Q: Which surface does this minibinder cover on its target, a pyridine nucleotide-disulfide oxidoreductase from Alteromonadales?

Target: MEIISITDNYSVSGELNRNTIEKLANLGVGSLINVRPDGEEQGQMSSREYAAICQDFGLTYIHIPVTSGEYSDHIIAEFKLAIHGDLEQAKVHCVCRTGTRAVHLWALMNRASKTFEALNSLTTPKGYELIAIKEQFIHFCKKNR

Starting binder: QLSSLSREEAKELFRRVARRAAPYFDEDERKELAEVADASFDYWWENGRESSPVHHLLVKEFQKKEEAKEAAQ

A model of the two together, with the target as the first chain:
Amino acid sequence: MEIISITDNYSVSGELNRNTIEKLANLGVGSLINVRPDGEEQGQMSSREYAAICQDFGLTYIHIPVTSGEYSDHIIAEFKLAIHGDLEQAKVHCVCRTGTRAVHLWALMNRASKTFEALNSLTTPKGYELIAIKEQFIHFCKKNR
Amino acid sequence: QLSSLSREEAKELFRRVARRAAPYFDEDERKELAEVADASFDYWWENGRESSPVHHLLVKEFQKKEEAKEAAQ
């Protein structure tokens, strides 16, 4: 399993196991956000399983289920609240099936501070292209103006 | 400890969390933030998940409120 750092304080991945979650805690990650809905694939790590493991290692666990490609104002705002509503928590890791939704949400929450092209240039070398959300990104930028 | 709060008390506590987070939202997002926070709270109240961001943030805010009360005594 590969942990991909997007910024010093935000990392993403696909599904984790117990050993990798322990590694996150040892690296100073304080919160794990799971954006994968339960039941997407047979045998996937459930939200309950993630919560139990996070509790064992002292990580805050948060579940914000997001269907791929279905990013609403509400979901983006909840995601921003989860990250910024706890001022004592600096480092966050976000999981879904592949990390793609986690990167998409990160890009969308940063739409006011960086252009689409700047964000895509940050994530593409890390294996995450943003082209699939370009129209949504433009839509949210125009809607919020 | 959250169970000691009425729905209205808990909702007002969550509104405090949203107001404190407001600087991380741009101006247009802030215009809708109160409505989004209320909707997120209402959903959590009806569905009751501990893994919700609402639950986590309420627990933290409630703890801060209780610590402030003890310090004032």

A: It covers the target's strand from Thr60 to Ile64, the helix from Asp73 to Gly85 and the following loop, reaching also to Arg111 and the C-terminal end. All structures and binding changes here are computed predictions rather than experimental observations. Each variant is made from and compared with the template, meaning the best design so far.

Q: What does D42E+P53S do to the starting binder?

A: It brings a large predicted loss. Binder Pro53 sits against target Ile62, Ile64 and Ala82, while binder Asp42 has no lasting contact. Polar serine may suit that hydrophobic patch poorly, but the variant cannot be placed reliably, and neither change is isolated.

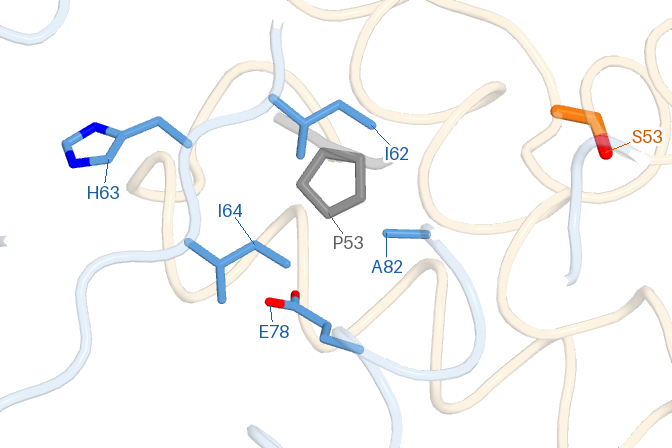
P53S is overlaid on the earlier pose near target Ile62, Ile64 and Ala82, with the old side chain gray, the new one orange and target residues blue. These views use one predicted model apiece and draw its polar contacts as dashes; the text follows the consensus of the predictions, so the two can differ.

Q: What about Y24E?

A: A loss is predicted. Binder Tyr24 rests against target His84 and hydrogen-bonds through its backbone to target Lys80. Glutamate keeps neither contact and the binder shifts, suggesting that the aromatic ring helps seat the first helix.

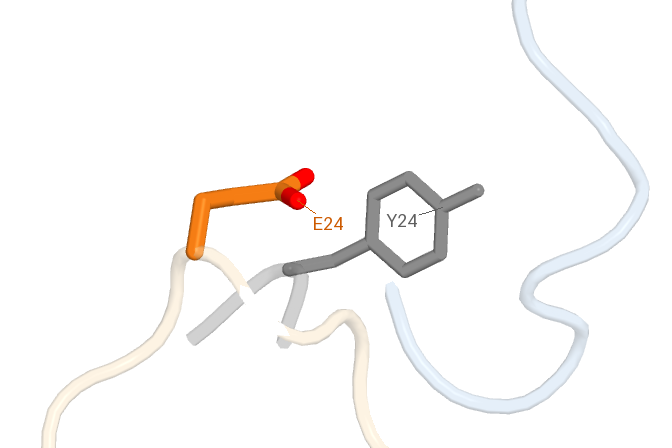
Y24E is shown with the old binder overlaid on the new pose.

Q: And A39V+S40A?

A: That pair gives a predicted loss. Valine meets target His74 more fully, but alanine cannot make serine's hydrogen bonds to target His74 and Glu78. Their removal may outweigh the added packing, although the changes are not separated.

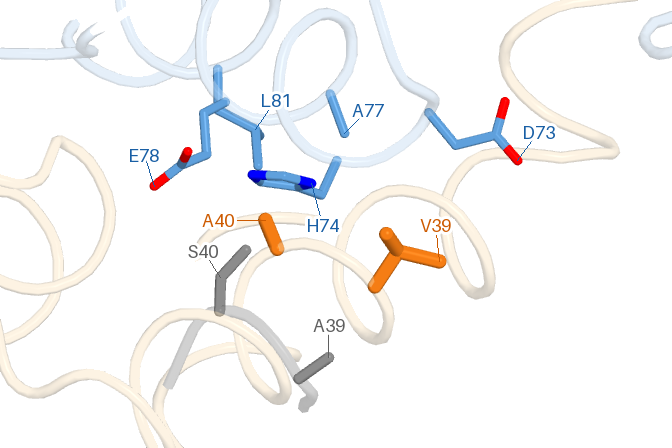
A39V+S40A is shown beside target His74, Ala77 and Glu78.

Q: How does L57I+K60L fare?

A: The predicted loss is large. In the template, Leu57 lies against target Leu81, Gly85 and Asp86, and Lys60 forms salt bridges with target Asp86 and Glu88. Leucine cannot pair with those acids, but without a dependable pose the cause stays uncertain.

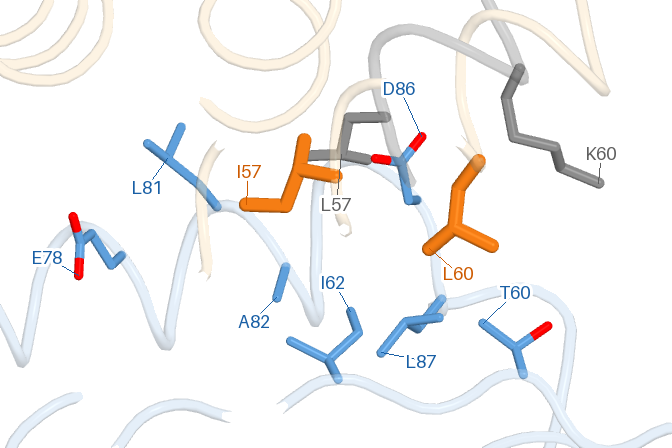
L57I+K60L is shown near target Leu81, Asp86 and Leu87.

Q: What happens with E32R?

A: It yields a predicted gain and becomes the template. Binder Glu32 sits near the similarly negative target Asp73, so reversing its charge plausibly relieves repulsion. Arginine has a like-charged neighbor of its own, target Lys143, which seems to cost less.

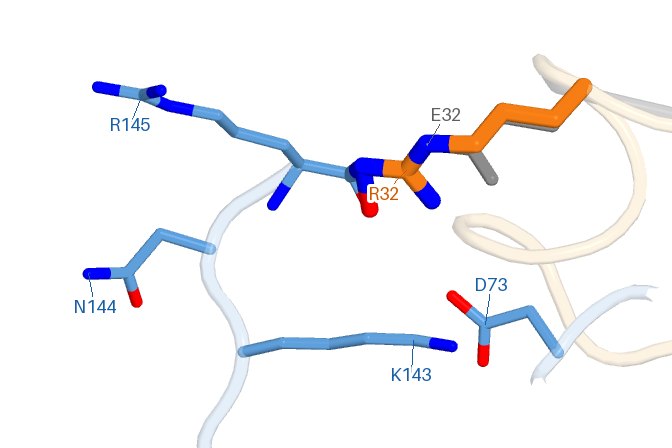
E32R is shown with target Asp73 and Lys143.

Q: And A18V+E66Q?

A: A gain is predicted, and both changes join the template. Binder position 18 only grazes target Leu81 with either side chain, and position 66 has no stable partner on the target. The contacts do not explain this result.

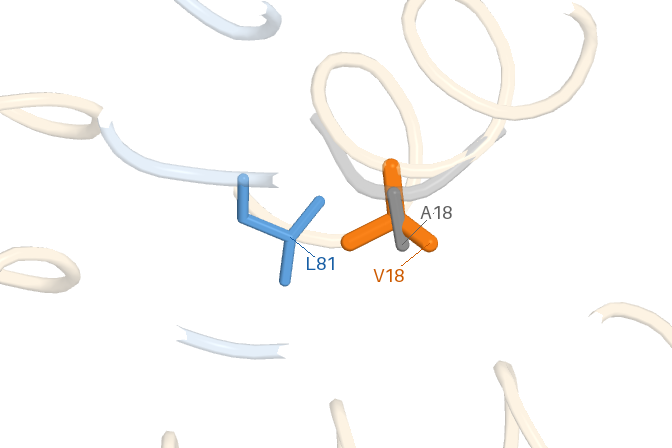
A18V is shown near target Leu81.

Q: What comes of L33W+S40A?

A: The result is a large predicted loss. Unlike leucine, tryptophan reaches target Lys80, Leu81 and His84, but the pose moves and binder Tyr24 loses its hold on Lys80 and His84. The hydrogen bonds from binder Ser40 also disappear, so either change could contribute.

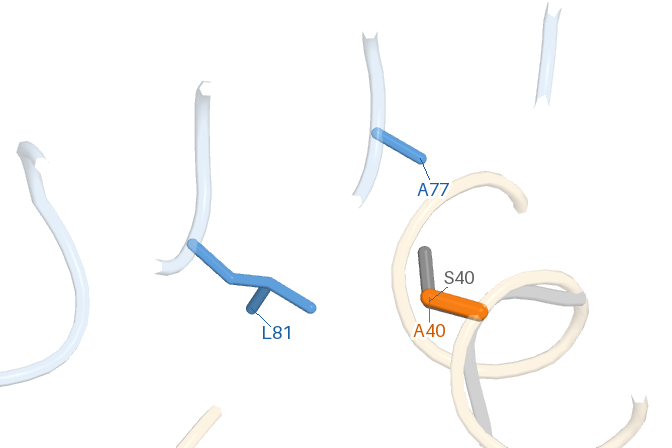
S40A is shown near target Ala77 and Leu81, with the old binder overlaid on the new pose.

Q: How about V36E+A39I?

A: It shows a large predicted loss. Binder Val36 leans on target His74 in the current template, whereas glutamate only brushes target Ala77, and binder Ile39 finds no steady partner. Trading a nonpolar contact for a charge may be costly, though the pair leaves that unproven.

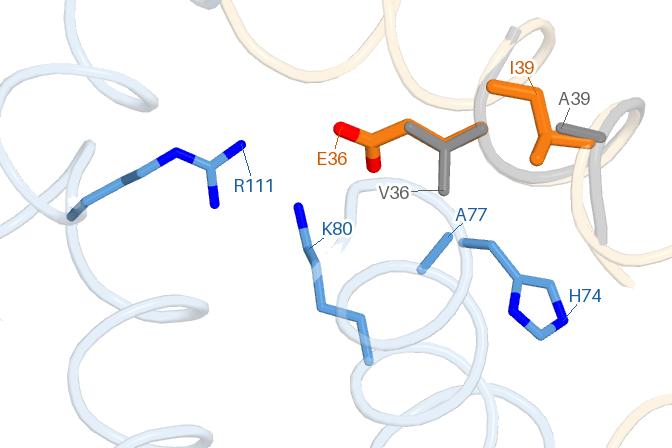
V36E+A39I is shown near target His74 and Ala77, with the old binder overlaid on the new pose.

Q: What does R20W do?

A: It leads to a predicted loss. Both arginine and tryptophan contact target Leu87, but binder Val17 loses touch with target Gly85. The rigid ring may disturb neighboring packing while gaining no new partner.

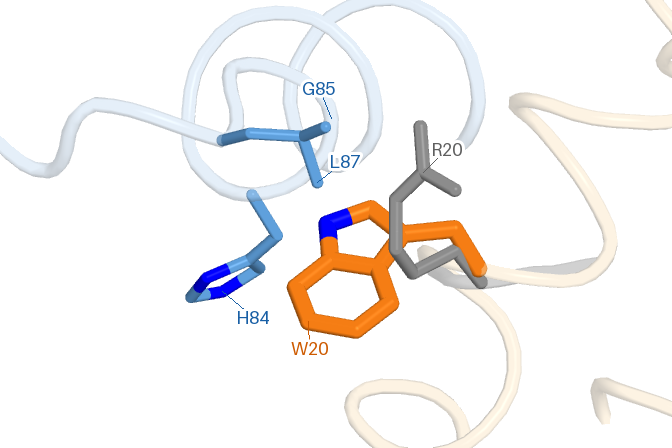
R20W is shown with target His84, Gly85 and Leu87.

Q: And L33W+S51D?

A: A large loss is predicted. Aspartate retains serine's contact with target Tyr61 and backbone hydrogen bond with His63, and adds a hydrogen bond to target Ser47. Tryptophan reaches target Leu81 as binder Phe25 leaves it, so the added contacts may come at the expense of better ones.

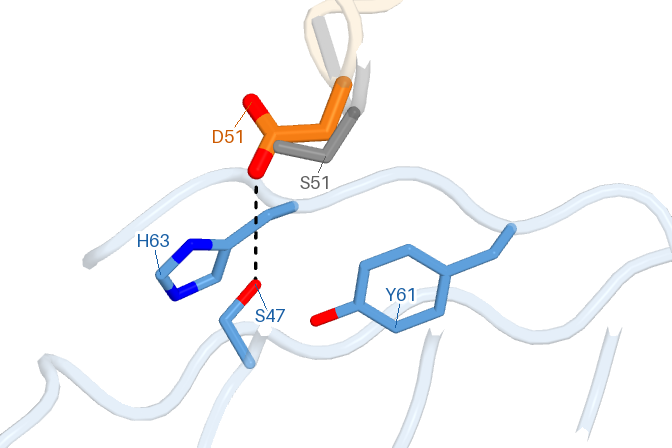
S51D is shown beside target Ser47, Tyr61 and His63.

Q: What about V36L+R49E?

A: This is a predicted gain, and both changes carry forward. Leucine extends valine's contact with target His74 to Asp73, and its backbone hydrogen-bonds to His74. Binder Glu29 also settles against target Arg111, while position 49 gives up its hydrogen bond to the backbone of target His63. Leucine's longer reach is a plausible cause, but neither change can be credited alone.

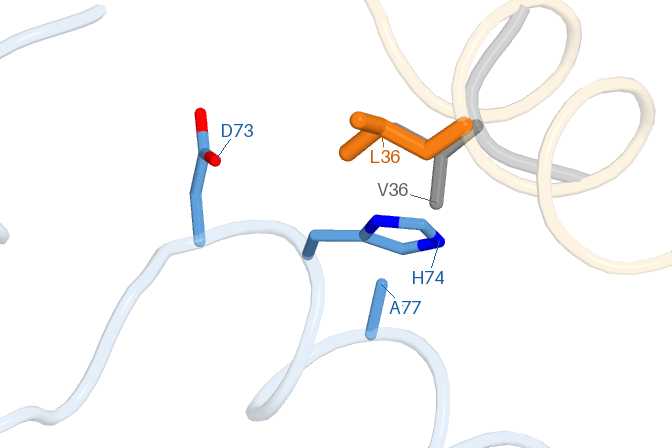
V36L is shown against target Asp73, His74 and Ala77.

Q: How does L33W fare by itself?

A: Alone, it produces a large predicted loss. Binder Leu33 just skims target Leu81, while tryptophan presses against it. Binder Phe14 gains contact there too, but binder Val18 and Phe25 lose theirs. The bulky ring probably crowds this hydrophobic cluster, which could also account for the earlier pairs containing it.

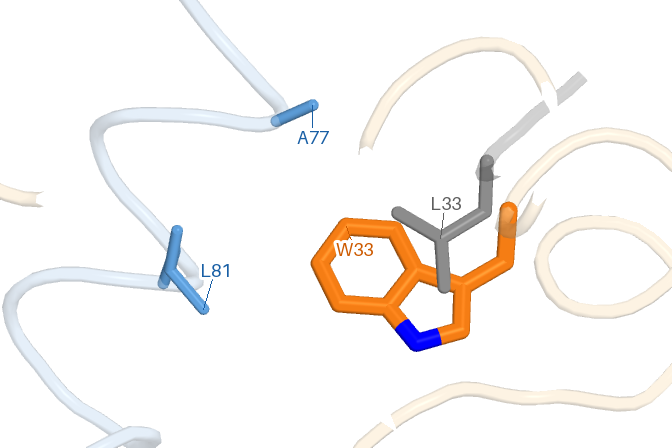
L33W is shown near target Ala77 and Leu81.

Q: And L33W+P53A?

A: The predicted loss is again large. Binder Val18 and Phe25 part from target Leu81 as tryptophan moves in. Alanine touches target Ala82 instead of proline's partners, Ile62 and Ile64, but its own cost is unclear beside that of tryptophan.

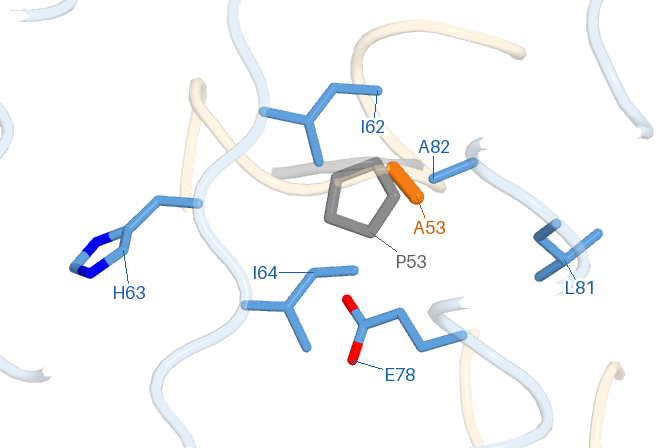
P53A is shown with target Ile62, Ile64 and Ala82.

Q: What happens with D26N+S51Q?

A: It comes out as a predicted loss. Asparagine fits more closely against target Ala112, and glutamine adds a hydrogen bond to target Ser47 while preserving the strand contacts. However, binder Leu36 loses its backbone hydrogen bond to target His74, and binder Glu29 its packing against target Arg111, which may outweigh those additions.

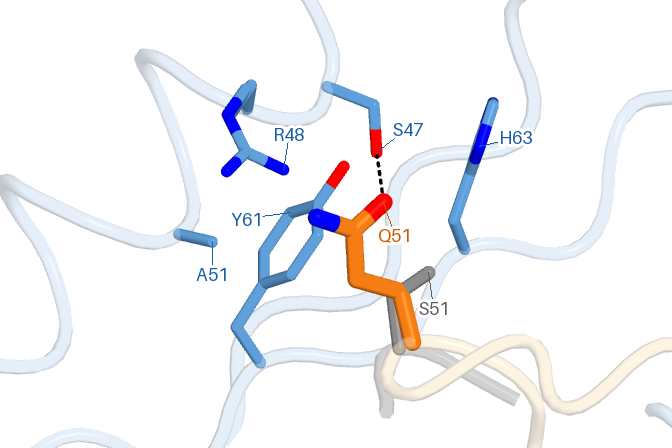
S51Q is shown near target Ser47, Tyr61 and His63.

Q: How about L36M?

A: Predicted binding is essentially unchanged, so the template keeps leucine. Methionine preserves the contacts with target Asp73 and His74 and adds Ala77, while binder Glu29 packs less against target Arg111. Either nonpolar side chain appears to suit this spot.

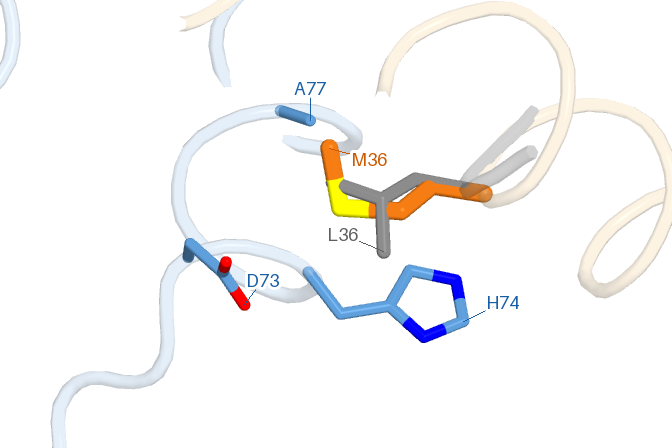
L36M is shown against target Asp73, His74 and Ala77.

Q: What does L33W+E49R give?

A: It gives a large predicted loss. Arginine restores the hydrogen bond to the backbone of target His63, but binder Val18 and Phe25 again separate from target Leu81. The recovered bond apparently cannot offset the tryptophan.

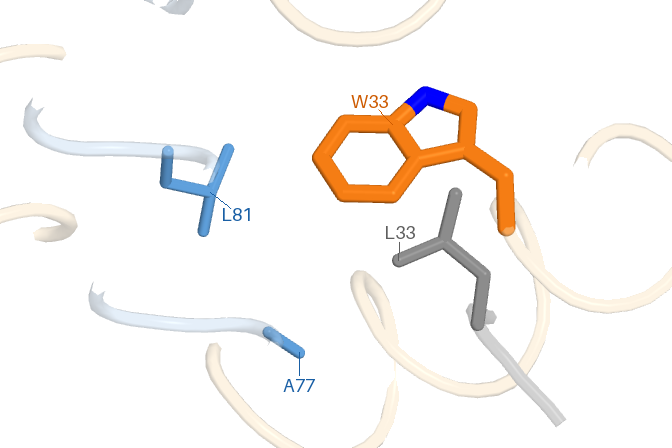
L33W is shown beside target Ala77 and Leu81.

Q: And R20M+K60I?

A: A large loss is predicted. Methionine has less contact with target Leu87 than arginine does, while isoleucine puts a nonpolar group against target Asp86, which lysine only grazes in this template. Binder Leu36 and Ser40 also lose their hydrogen bonds to target His74, suggesting a disturbance that spreads from either change or both.

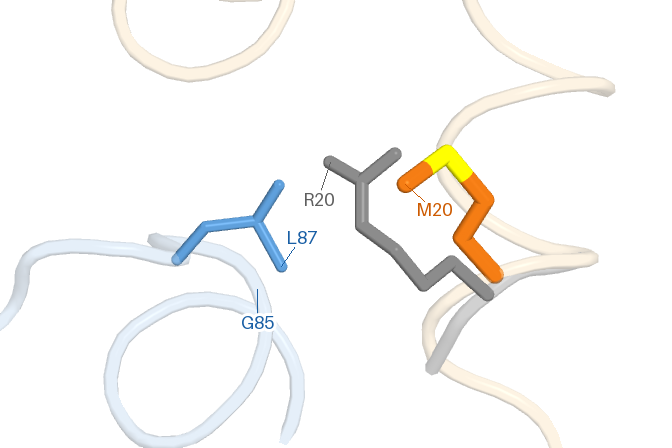
R20M is shown near target Gly85 and Leu87.

Q: Which design is best overall?

A: It is the template carrying A18V+E32R+V36L+R49E+E66Q, with a large predicted gain over the start and a confidently modelled interface.

Final binder: QLSSLSREEAKELFRRVVRRAAPYFDEDERKRLAELADASFDYWWENGEESSPVHHLLVKEFQKKQEAKEAAQ

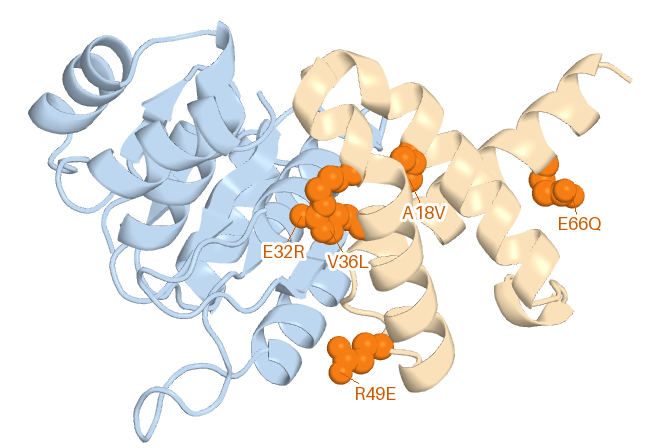
The final complex is shown with the target pale blue, the binder pale orange and the side chains of A18V+E32R+V36L+R49E+E66Q as orange spheres.

Q: What does this target want from a binder?

A: The predictions favor a snug hydrophobic cluster around target Leu81, supplied by binder Val18, Phe25 and Leu57. Beside it, they favor an aromatic residue at binder position 24 against target His84, and arginine at 20 against target Leu87. Along the target's strand, binder Ser51 pairs backbones with His63, compact binder Pro53 covers Ile62 and Ile64, and binder His56 lies against Thr60 and Ile62.

On the binder's second helix, the favored pattern is leucine or methionine at 36 against target Asp73 and His74, with a small hydrogen-bonding residue at 40 for target His74 and Glu78. Charges are largely matched in the final model: binder Asp28 pairs with target Arg145, binder Glu29 with target Lys80 and Arg111, and binder Arg32 with target Asp73.

The predictions most clearly disfavor tryptophan at binder position 33, and also tryptophan at 20 and glutamate at 24 or 32. Paired changes suggest, less firmly, avoiding a charge at 36 and leaving Ser40, Pro53, Leu57 and Lys60 alone. An added contact is a poor guide to predicted binding when existing ones give way to it.